The target was the 2'-5' RNA ligase from Nautiliaceae.

Target sequence: MRLFIATPVQLPIYGAIKNSLSKYVEGKWVEGWNLHLTHKFIGDDKPEKYKNKLNIKKAKFKIKGIDTFGERVLYLNADIDDEINRQINEKFGLENDKPFKPHVTLCRIKNIKDKKFWEELKKWENIEFEVPLEVYLYKSTLTKKGPVYEKIYKYE

Starting minibinder sequence: MTEKEKLANSIVNEAFGMGFDFEEAFEIIDDLYDEIASQLDPEEAEEILKLIFEILMKKYKNGKRSDYENFLRRMGLDPKDFEDFFNR

Computed backbone of the complex, before any changes:
């Protein structure tokens, strides 16, 4: 069972962001109902190993800003500390290969068709909104209709 | 084998178990990678993509150079950045 631990993100303005940028970029956009902040990728494993309590002190966090990783990934920056990631690693005997970088992937970029993409992206640079901090264990599957992420356990 | 190498192998093996030719398998790899990439840090996702390509070149040697170049283009990569890989 393919697993990851994440917070779902509802982004009311996602349609506006996508509509403004999609004419300047070729890529694969995450479906709006699949938007999330990953706390920990797990991969193929047994879900029962990861069903335990976490100490979630905050009720919400902020999304603050939009950026790219090279010309490859469009994402939102999350203003959240690494506390939940650290608890997950500690409780489940896991490690980070790289520093935790909280983000929400919007689009896997295949080609930037027009340099106006960068001008348009700058109009979104001050994006800021609050997200409920709810943490779930997710099951991930690929279907003919695309990725399906299923909440199988809620951390309290 | 590293956890990233295991994941990359799993993606390639699943795609070639489902697809009947290189074109179909490459489409399935793209879809499987798309499922997982948003769950990963962008840098880690790109590292796994490079591992997927390396596995393709090692395990599925019967393809033409154009097949592997088509894979790179499908994934948004420039075949020119991989010329040294083709010369080995």
């Amino acid at each position: 069972m393919r697993l990851f631990i994440a917070t779902p993100v509802q982004l009311p303005i996602y349609g506006a962001i996508k509509n403004s940028l999609s004419k300047y970029v070729e890529g694969k956009w995450v479906e709006g109902w699949n938007l999330h902040l990953t706390h920990k990728f797990i991969g193929d494993d047994k879900p029962e190993k990861y069903k335990n309590k976490l100490n979630i002190k905050k009720a919400k966090f902020k999304i603050k800003g939009i950026d790219t990783f090279g010309e490859r990934v469009l994402y939102l920056n999350a203003d959240i500390d690494d506390e939940i990631n650290r608890q997950i690693n500690e409780k489940f005997g896991l490690e980070n290969d790289k520093p935790f970088k909280p983000h929400v992937t919007l689009c896997r970029i295949k080609n930037i068709k027009d340099k106006k993409f960068w001008e348009e992206l700058k109009k979104w640079e001050n994006i800021e909104f609050e997200v409920p901090l709810e943490v779930y264990l997710y099951k991930s599957t690929l279907t003919k209709k695309g990725p399906v992420y299923e909440k199988i356990y809620k951390y309290e | 084998m590293t956890e990233k190498e295991k994941l990359a192998n799993s993606i390639v093996n699943e795609a070639f178990g489902m697809g009947f030719d290189f074109e179909e398998a490459f489409e399935i790899i793209d879809d499987l990678y798309d499922e997982i990439a948003s769950q990963l840090d962008p840098e880690e996702a790109e590292e796994i993509l490079k591992l997927i390509f390396e596995i393709l070149m090692k395990k599925y040697k019967n393809g033409k150079r154009s097949d592997y170049e088509n894979f790179l283009r499908r994934m948004g990569l420039d075949p020119k950045d991989f010329e040294d890989f083709f010369n080995r």

All structures and effects on binding described here were predicted by computation, and none was measured in the laboratory.

## Design 1: R74L

With R74L, predicted binding went up. Binder position 74, in helix 4, hydrogen bonded to target K110 through its backbone, and leucine kept that bond. The benefit may have come from removing a positive charge near the target lysine, although the direct contacts did not establish this. Elsewhere, binder E47 came close to the similarly charged target D97. This design became the parent sequence, on which subsequent replacements were made.

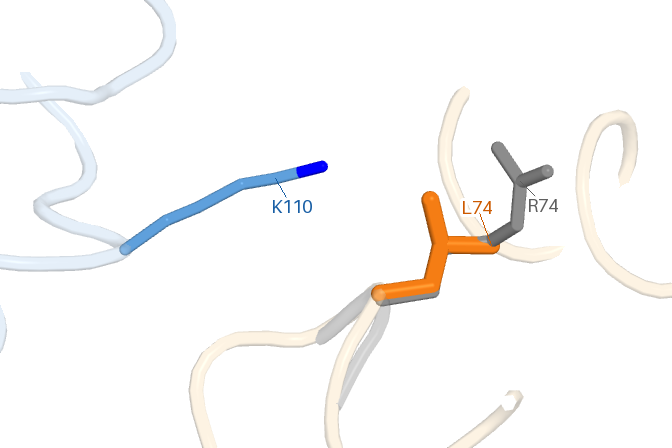
R74L beside target K110, with the old side chain in gray, the new one in orange and the target in blue. The close-ups each come from a single predicted structure, whose polar contacts are dashed; some don't hold up in repeat predictions, and the text doesn't count them.

## Design 2: D41S

In the D41S variant, modelled recognition of the target was poorer. Whether aspartate or serine, this binder loop residue only grazed target K101 and H103. Nearby, binder I36 lost its packing against target F41, while binder P42 gained packing against target Y75. The aspartate may therefore have helped to shape the loop and position its neighbors. The replacement was not kept.

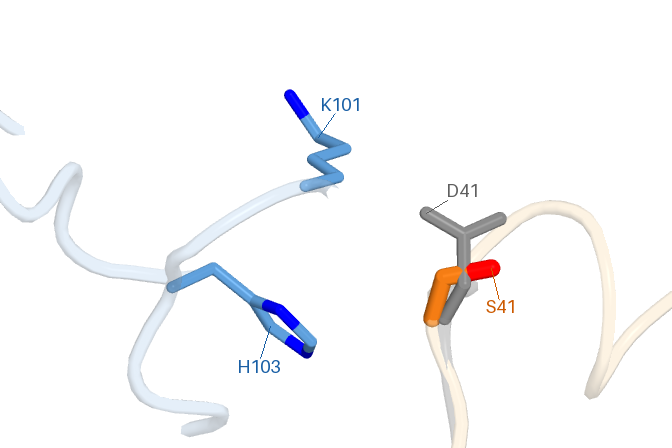
D41S, shown with target K101 and H103.

## Design 3: E47K

Against the target, the E47K form was predicted to perform worse than the parent sequence. E47, in binder helix 3, had formed a salt bridge with target K98 while lying near target D97. Lysine ended the proximity of the two acids, but it also turned the attraction to K98 into a meeting of positive charges. The salt bridge probably mattered more, and glutamate was retained.

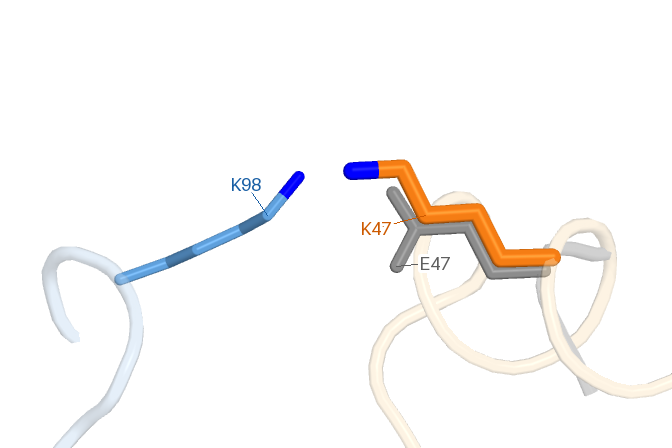
E47K, shown with target K98.

## Design 4: L77F

Adding L77F to the binder was expected to make binding weaker. Leucine at this loop position rested against target R72, and so did phenylalanine. The only contact lost was the approach of binder E47 to the like charge of target D97, so the contacts did not explain the decline. A larger, rigid ring may have suited the loop less well. The parent sequence was unchanged.

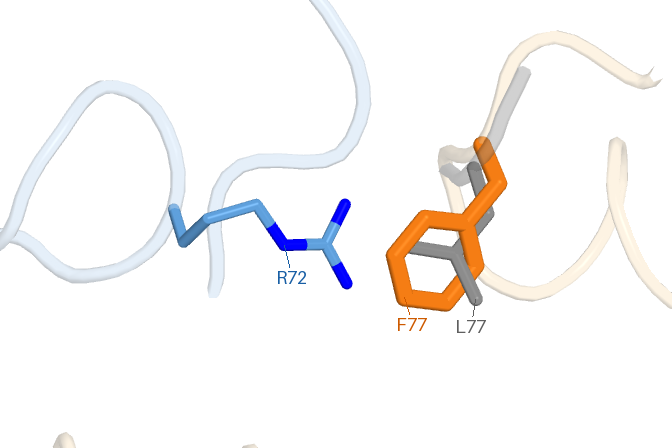
L77F next to target R72.

## Design 5: Q39H

With Q39H, computed binding went down. In binder helix 2, Q39 had packed against target F4 and F41, hydrogen bonded to target S140 and used its backbone to bond to target T38. Histidine kept the aromatic contacts, added packing against target H36, T38 and Y149, and formed hydrogen bonds to H36 and T38.

However, the bond to S140 disappeared, and binder E35 lost its packing against target T141 and L142 along with its bond to the T141 backbone. The ring apparently made its new contacts at the expense of the surrounding fit, and it was not carried forward.

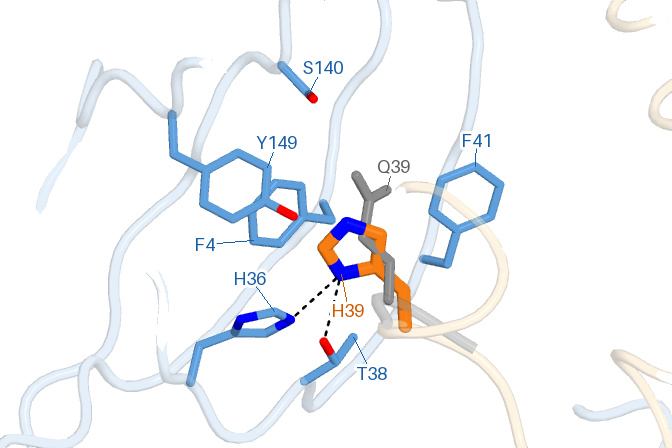
Q39H among target F4, H36, T38, F41, S140 and Y149.

## Design 6: D34N

In the D34N variant, predicted recognition of the target was far poorer. This helix 2 residue still lay against target K28, but its salt bridge with target R108 became a hydrogen bond, and binder L77 lost contact with target R72. Because asparagine closely matches aspartate in size and shape, the result suggested that the negative charge itself was important beside these basic residues. D34 was retained.

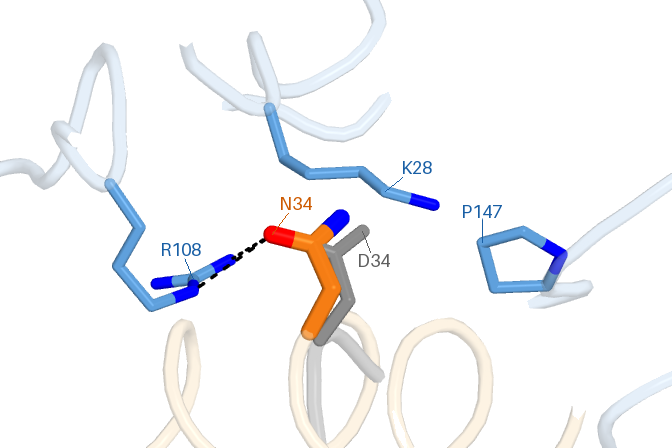
D34N, shown with target K28, R108 and P147.

## Design 7: E46D

The E46D form performed worse against the target than the parent sequence did in the predictions. E46, in binder helix 3, had packed against target F69 and R72 and formed a salt bridge with the latter. Aspartate preserved the salt bridge and the F69 contact but no longer lay along the arginine. The extra methylene of glutamate probably supplied useful packing, so charge alone seemed insufficient. The replacement was dropped.

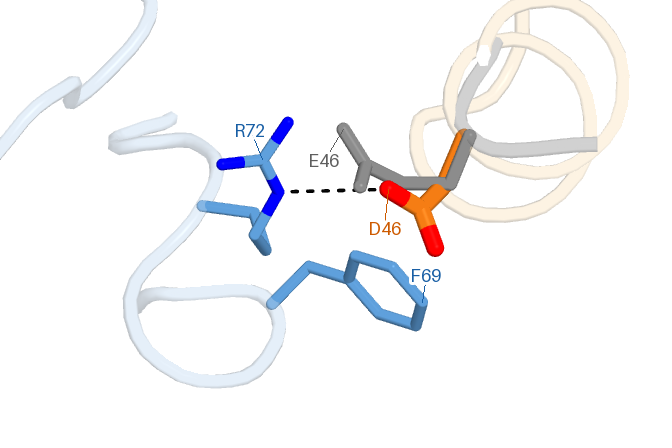
E46D beside target F69 and R72.

## Design 8: M75L

Introducing M75L was predicted to make binding much weaker. Both residues, in binder helix 4, hydrogen bonded to target R72 through the backbone, and the contacts offered no explanation for so large an effect. One possibility is that branched leucine could not occupy the space within the binder that flexible, unbranched methionine had filled. Methionine stayed in the parent sequence.

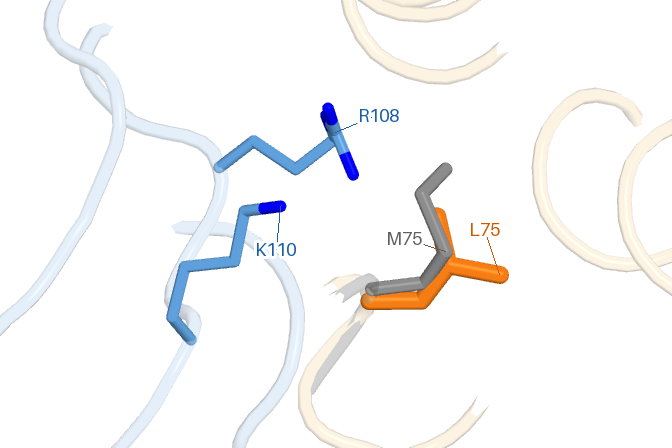
M75L, shown with target R108 and K110.

## Design 9: E47S

With E47S, modelled binding fell. The short, neutral serine made no persistent contact with the target, so helix 3 gave up the salt bridge from this position to target K98. Binder K4 also lost its salt bridge with target D97. Taken with E47K, this suggested that losing the acid was costly even when no positive charge took its place. E47 was again kept.

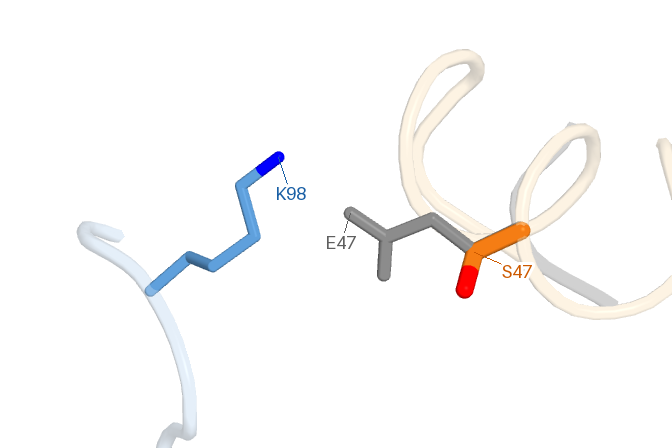
E47S next to target K98.

## Design 10: E35S

In the E35S variant, predicted recognition of the target was essentially intact. E35, in binder helix 2, had formed a salt bridge with target R2, hydrogen bonded to target S140 and the backbone of T141 and L142, and packed against target T141, L142 and P147. Serine kept only the P147 packing and a backbone hydrogen bond to target Y149.

The glutamate network thus appeared to bring little net benefit, perhaps because stripping water from a charged group offsets the bonds it forms. As serine offered no clear gain, the parent sequence stood.

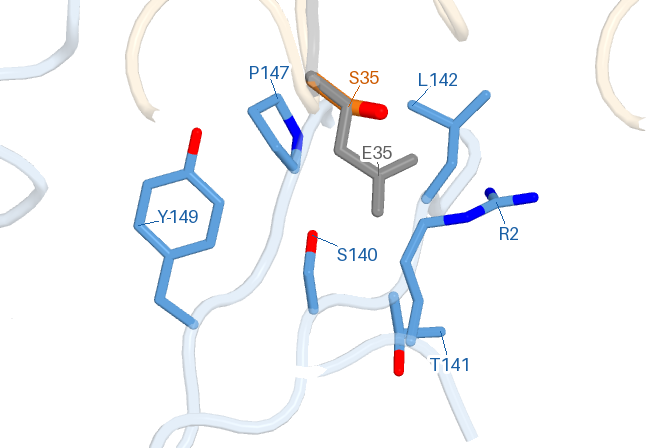
E35S among target R2, S140, T141, L142, P147 and Y149.

## Design 11: L40G

Against the target, the L40G form was computed to perform far worse than the parent sequence. L40, in the loop between binder helices 2 and 3, had set its side chain against target F41 and bonded through its backbone to target H103. The variant could not be placed reliably on the target, leaving its contacts unknown. Glycine removes hydrophobic surface and loosens the backbone, and either could have contributed. Leucine was retained.

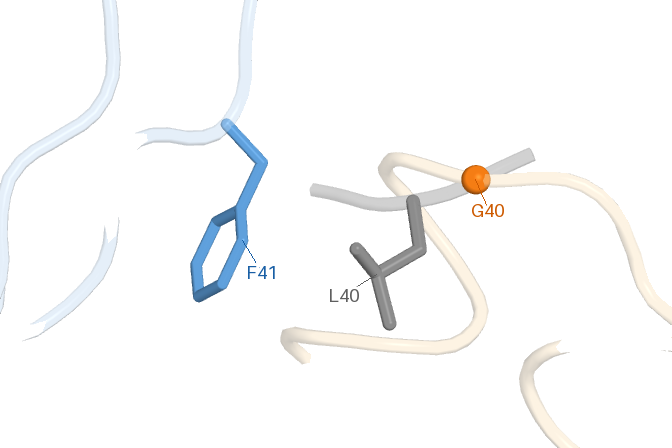
L40G, shown with target F41.

## Design 12: D30R

Adding D30R to the binder was expected to weaken binding greatly. From helix 2, D30 had formed salt bridges with target K28, R108 and K110, as well as a backbone hydrogen bond to R108. With arginine, no trustworthy arrangement of the complex emerged. A long, positive side chain presumably could not reproduce the fit of a short acid within this basic cluster, and the replacement was discarded.

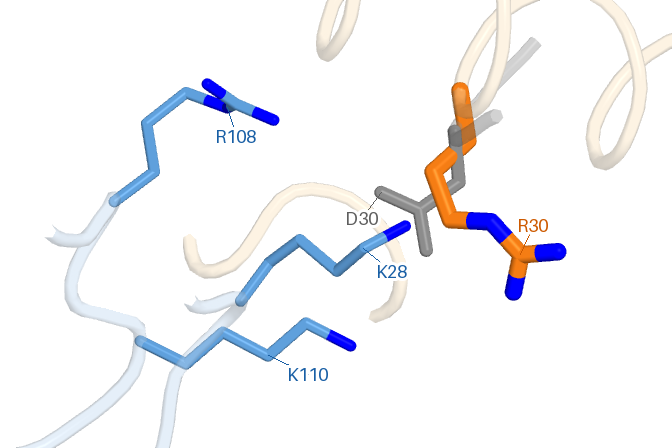
D30R, shown with target K28, R108 and K110.

## Design 13: D30E

With D30E, predicted binding dropped sharply. Glutamate preserved the charge that had paired with target K28, R108 and K110, yet the position of the binder on the target was again uncertain. The two replacements at this site together implied a need for the short reach of aspartate, since even an acid longer by one methylene could not stand in for it. D30 remained.

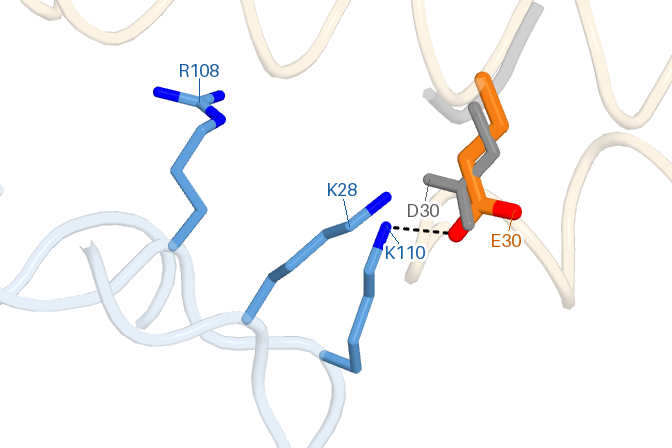
D30E, shown with target K28, R108 and K110.

## Design 14: Y33L

In the Y33L variant, modelled recognition of the target was better. The tyrosine in binder helix 2 had leaned on target R108, whereas leucine hardly reached it. Meanwhile, target K28 exchanged its salt bridge with binder D31 for one with binder D34, and binder P42 gained packing against target Y75. Removing the bulky ring may have let the neighboring residues settle more favorably. This design, carrying both R74L and Y33L, became the parent sequence.

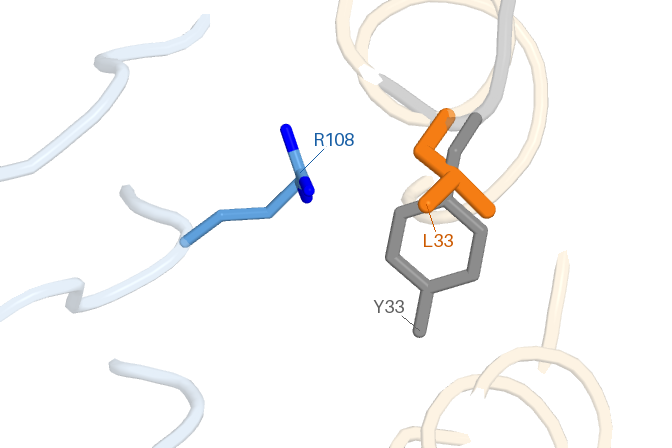
Y33L beside target R108.

## Design 15: D41S

Against the target, the D41S form was predicted to perform far worse than the new parent sequence. The binder's loop aspartate had only skimmed target K101 and H103, and serine retained just the marginal H103 contact. So small a change did not account for the size of the loss. Since serine was unfavorable in both backgrounds, a role for aspartate in holding the turn into helix 3 seemed plausible. The replacement was not adopted.

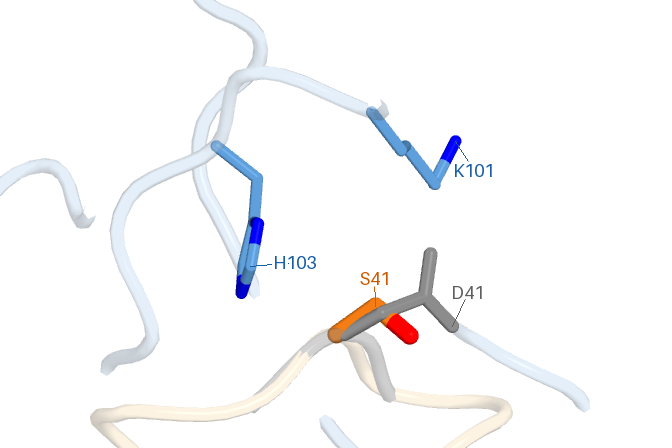
D41S next to target K101 and H103.

## Design 16: L32N

Introducing L32N was expected to make binding much weaker. Leucine in binder helix 2 had made a hydrophobic contact with target L142. Asparagine still touched L142, reached target G146 and P147, and hydrogen bonded to the backbone of target T143. Binder S10 also gained a hydrogen bond to target D44, and binder E14 gained contacts with target L142.

Against these additions, binder D30 lost both its salt bridge and its backbone hydrogen bond to target R108. The polar residue may have drawn the binder into a position that sacrificed more valuable interactions than it created. L32 was kept.

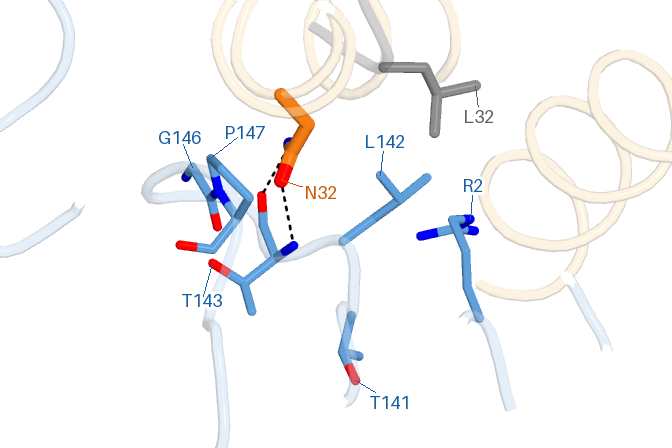
L32N among target R2, T141, L142, T143, G146 and P147.

## The final design and the preferences of the target

The best design overall was design 14, which combined R74L and Y33L. It was predicted to bind far better than the starting sequence, and its interface was modelled with confidence.

Final sequence: MTEKEKLANSIVNEAFGMGFDFEEAFEIIDDLLDEIASQLDPEEAEEILKLIFEILMKKYKNGKRSDYENFLRLMGLDPKDFEDFFNR

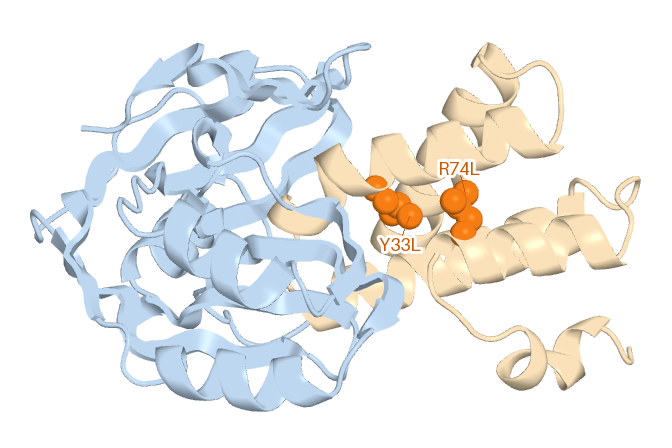
The whole final complex, with the target in pale blue, the binder in pale orange and the side chains of L33 and L74 as orange spheres.

The predictions favored a binder that met the target's basic residues with acids of suitable length. Aspartates at binder positions 30 and 34 served the cluster of target K28, R108 and K110, while glutamates at 46 and 47 paired with target R72 and K98, respectively. They also favored leucine at binder positions 32 and 40, against target L142 and F41, and glutamine at 39, against target F4 and F41. Leucine was preferred to tyrosine at 33 and to arginine at 74, both near the basic cluster.

The changes to avoid, by the same predictions, were reversing or lengthening the acid at binder position 30, neutralizing 34, shortening 46, removing the acid at 47, making 32 polar, placing histidine at 39 or reducing 40 to glycine. Binder D41, M75 and L77 were also preferred to the alternatives tried, for reasons their contacts did not reveal. By contrast, the well-connected binder E35 tolerated serine, so the extent of a residue's contacts was an unreliable guide to its predicted importance.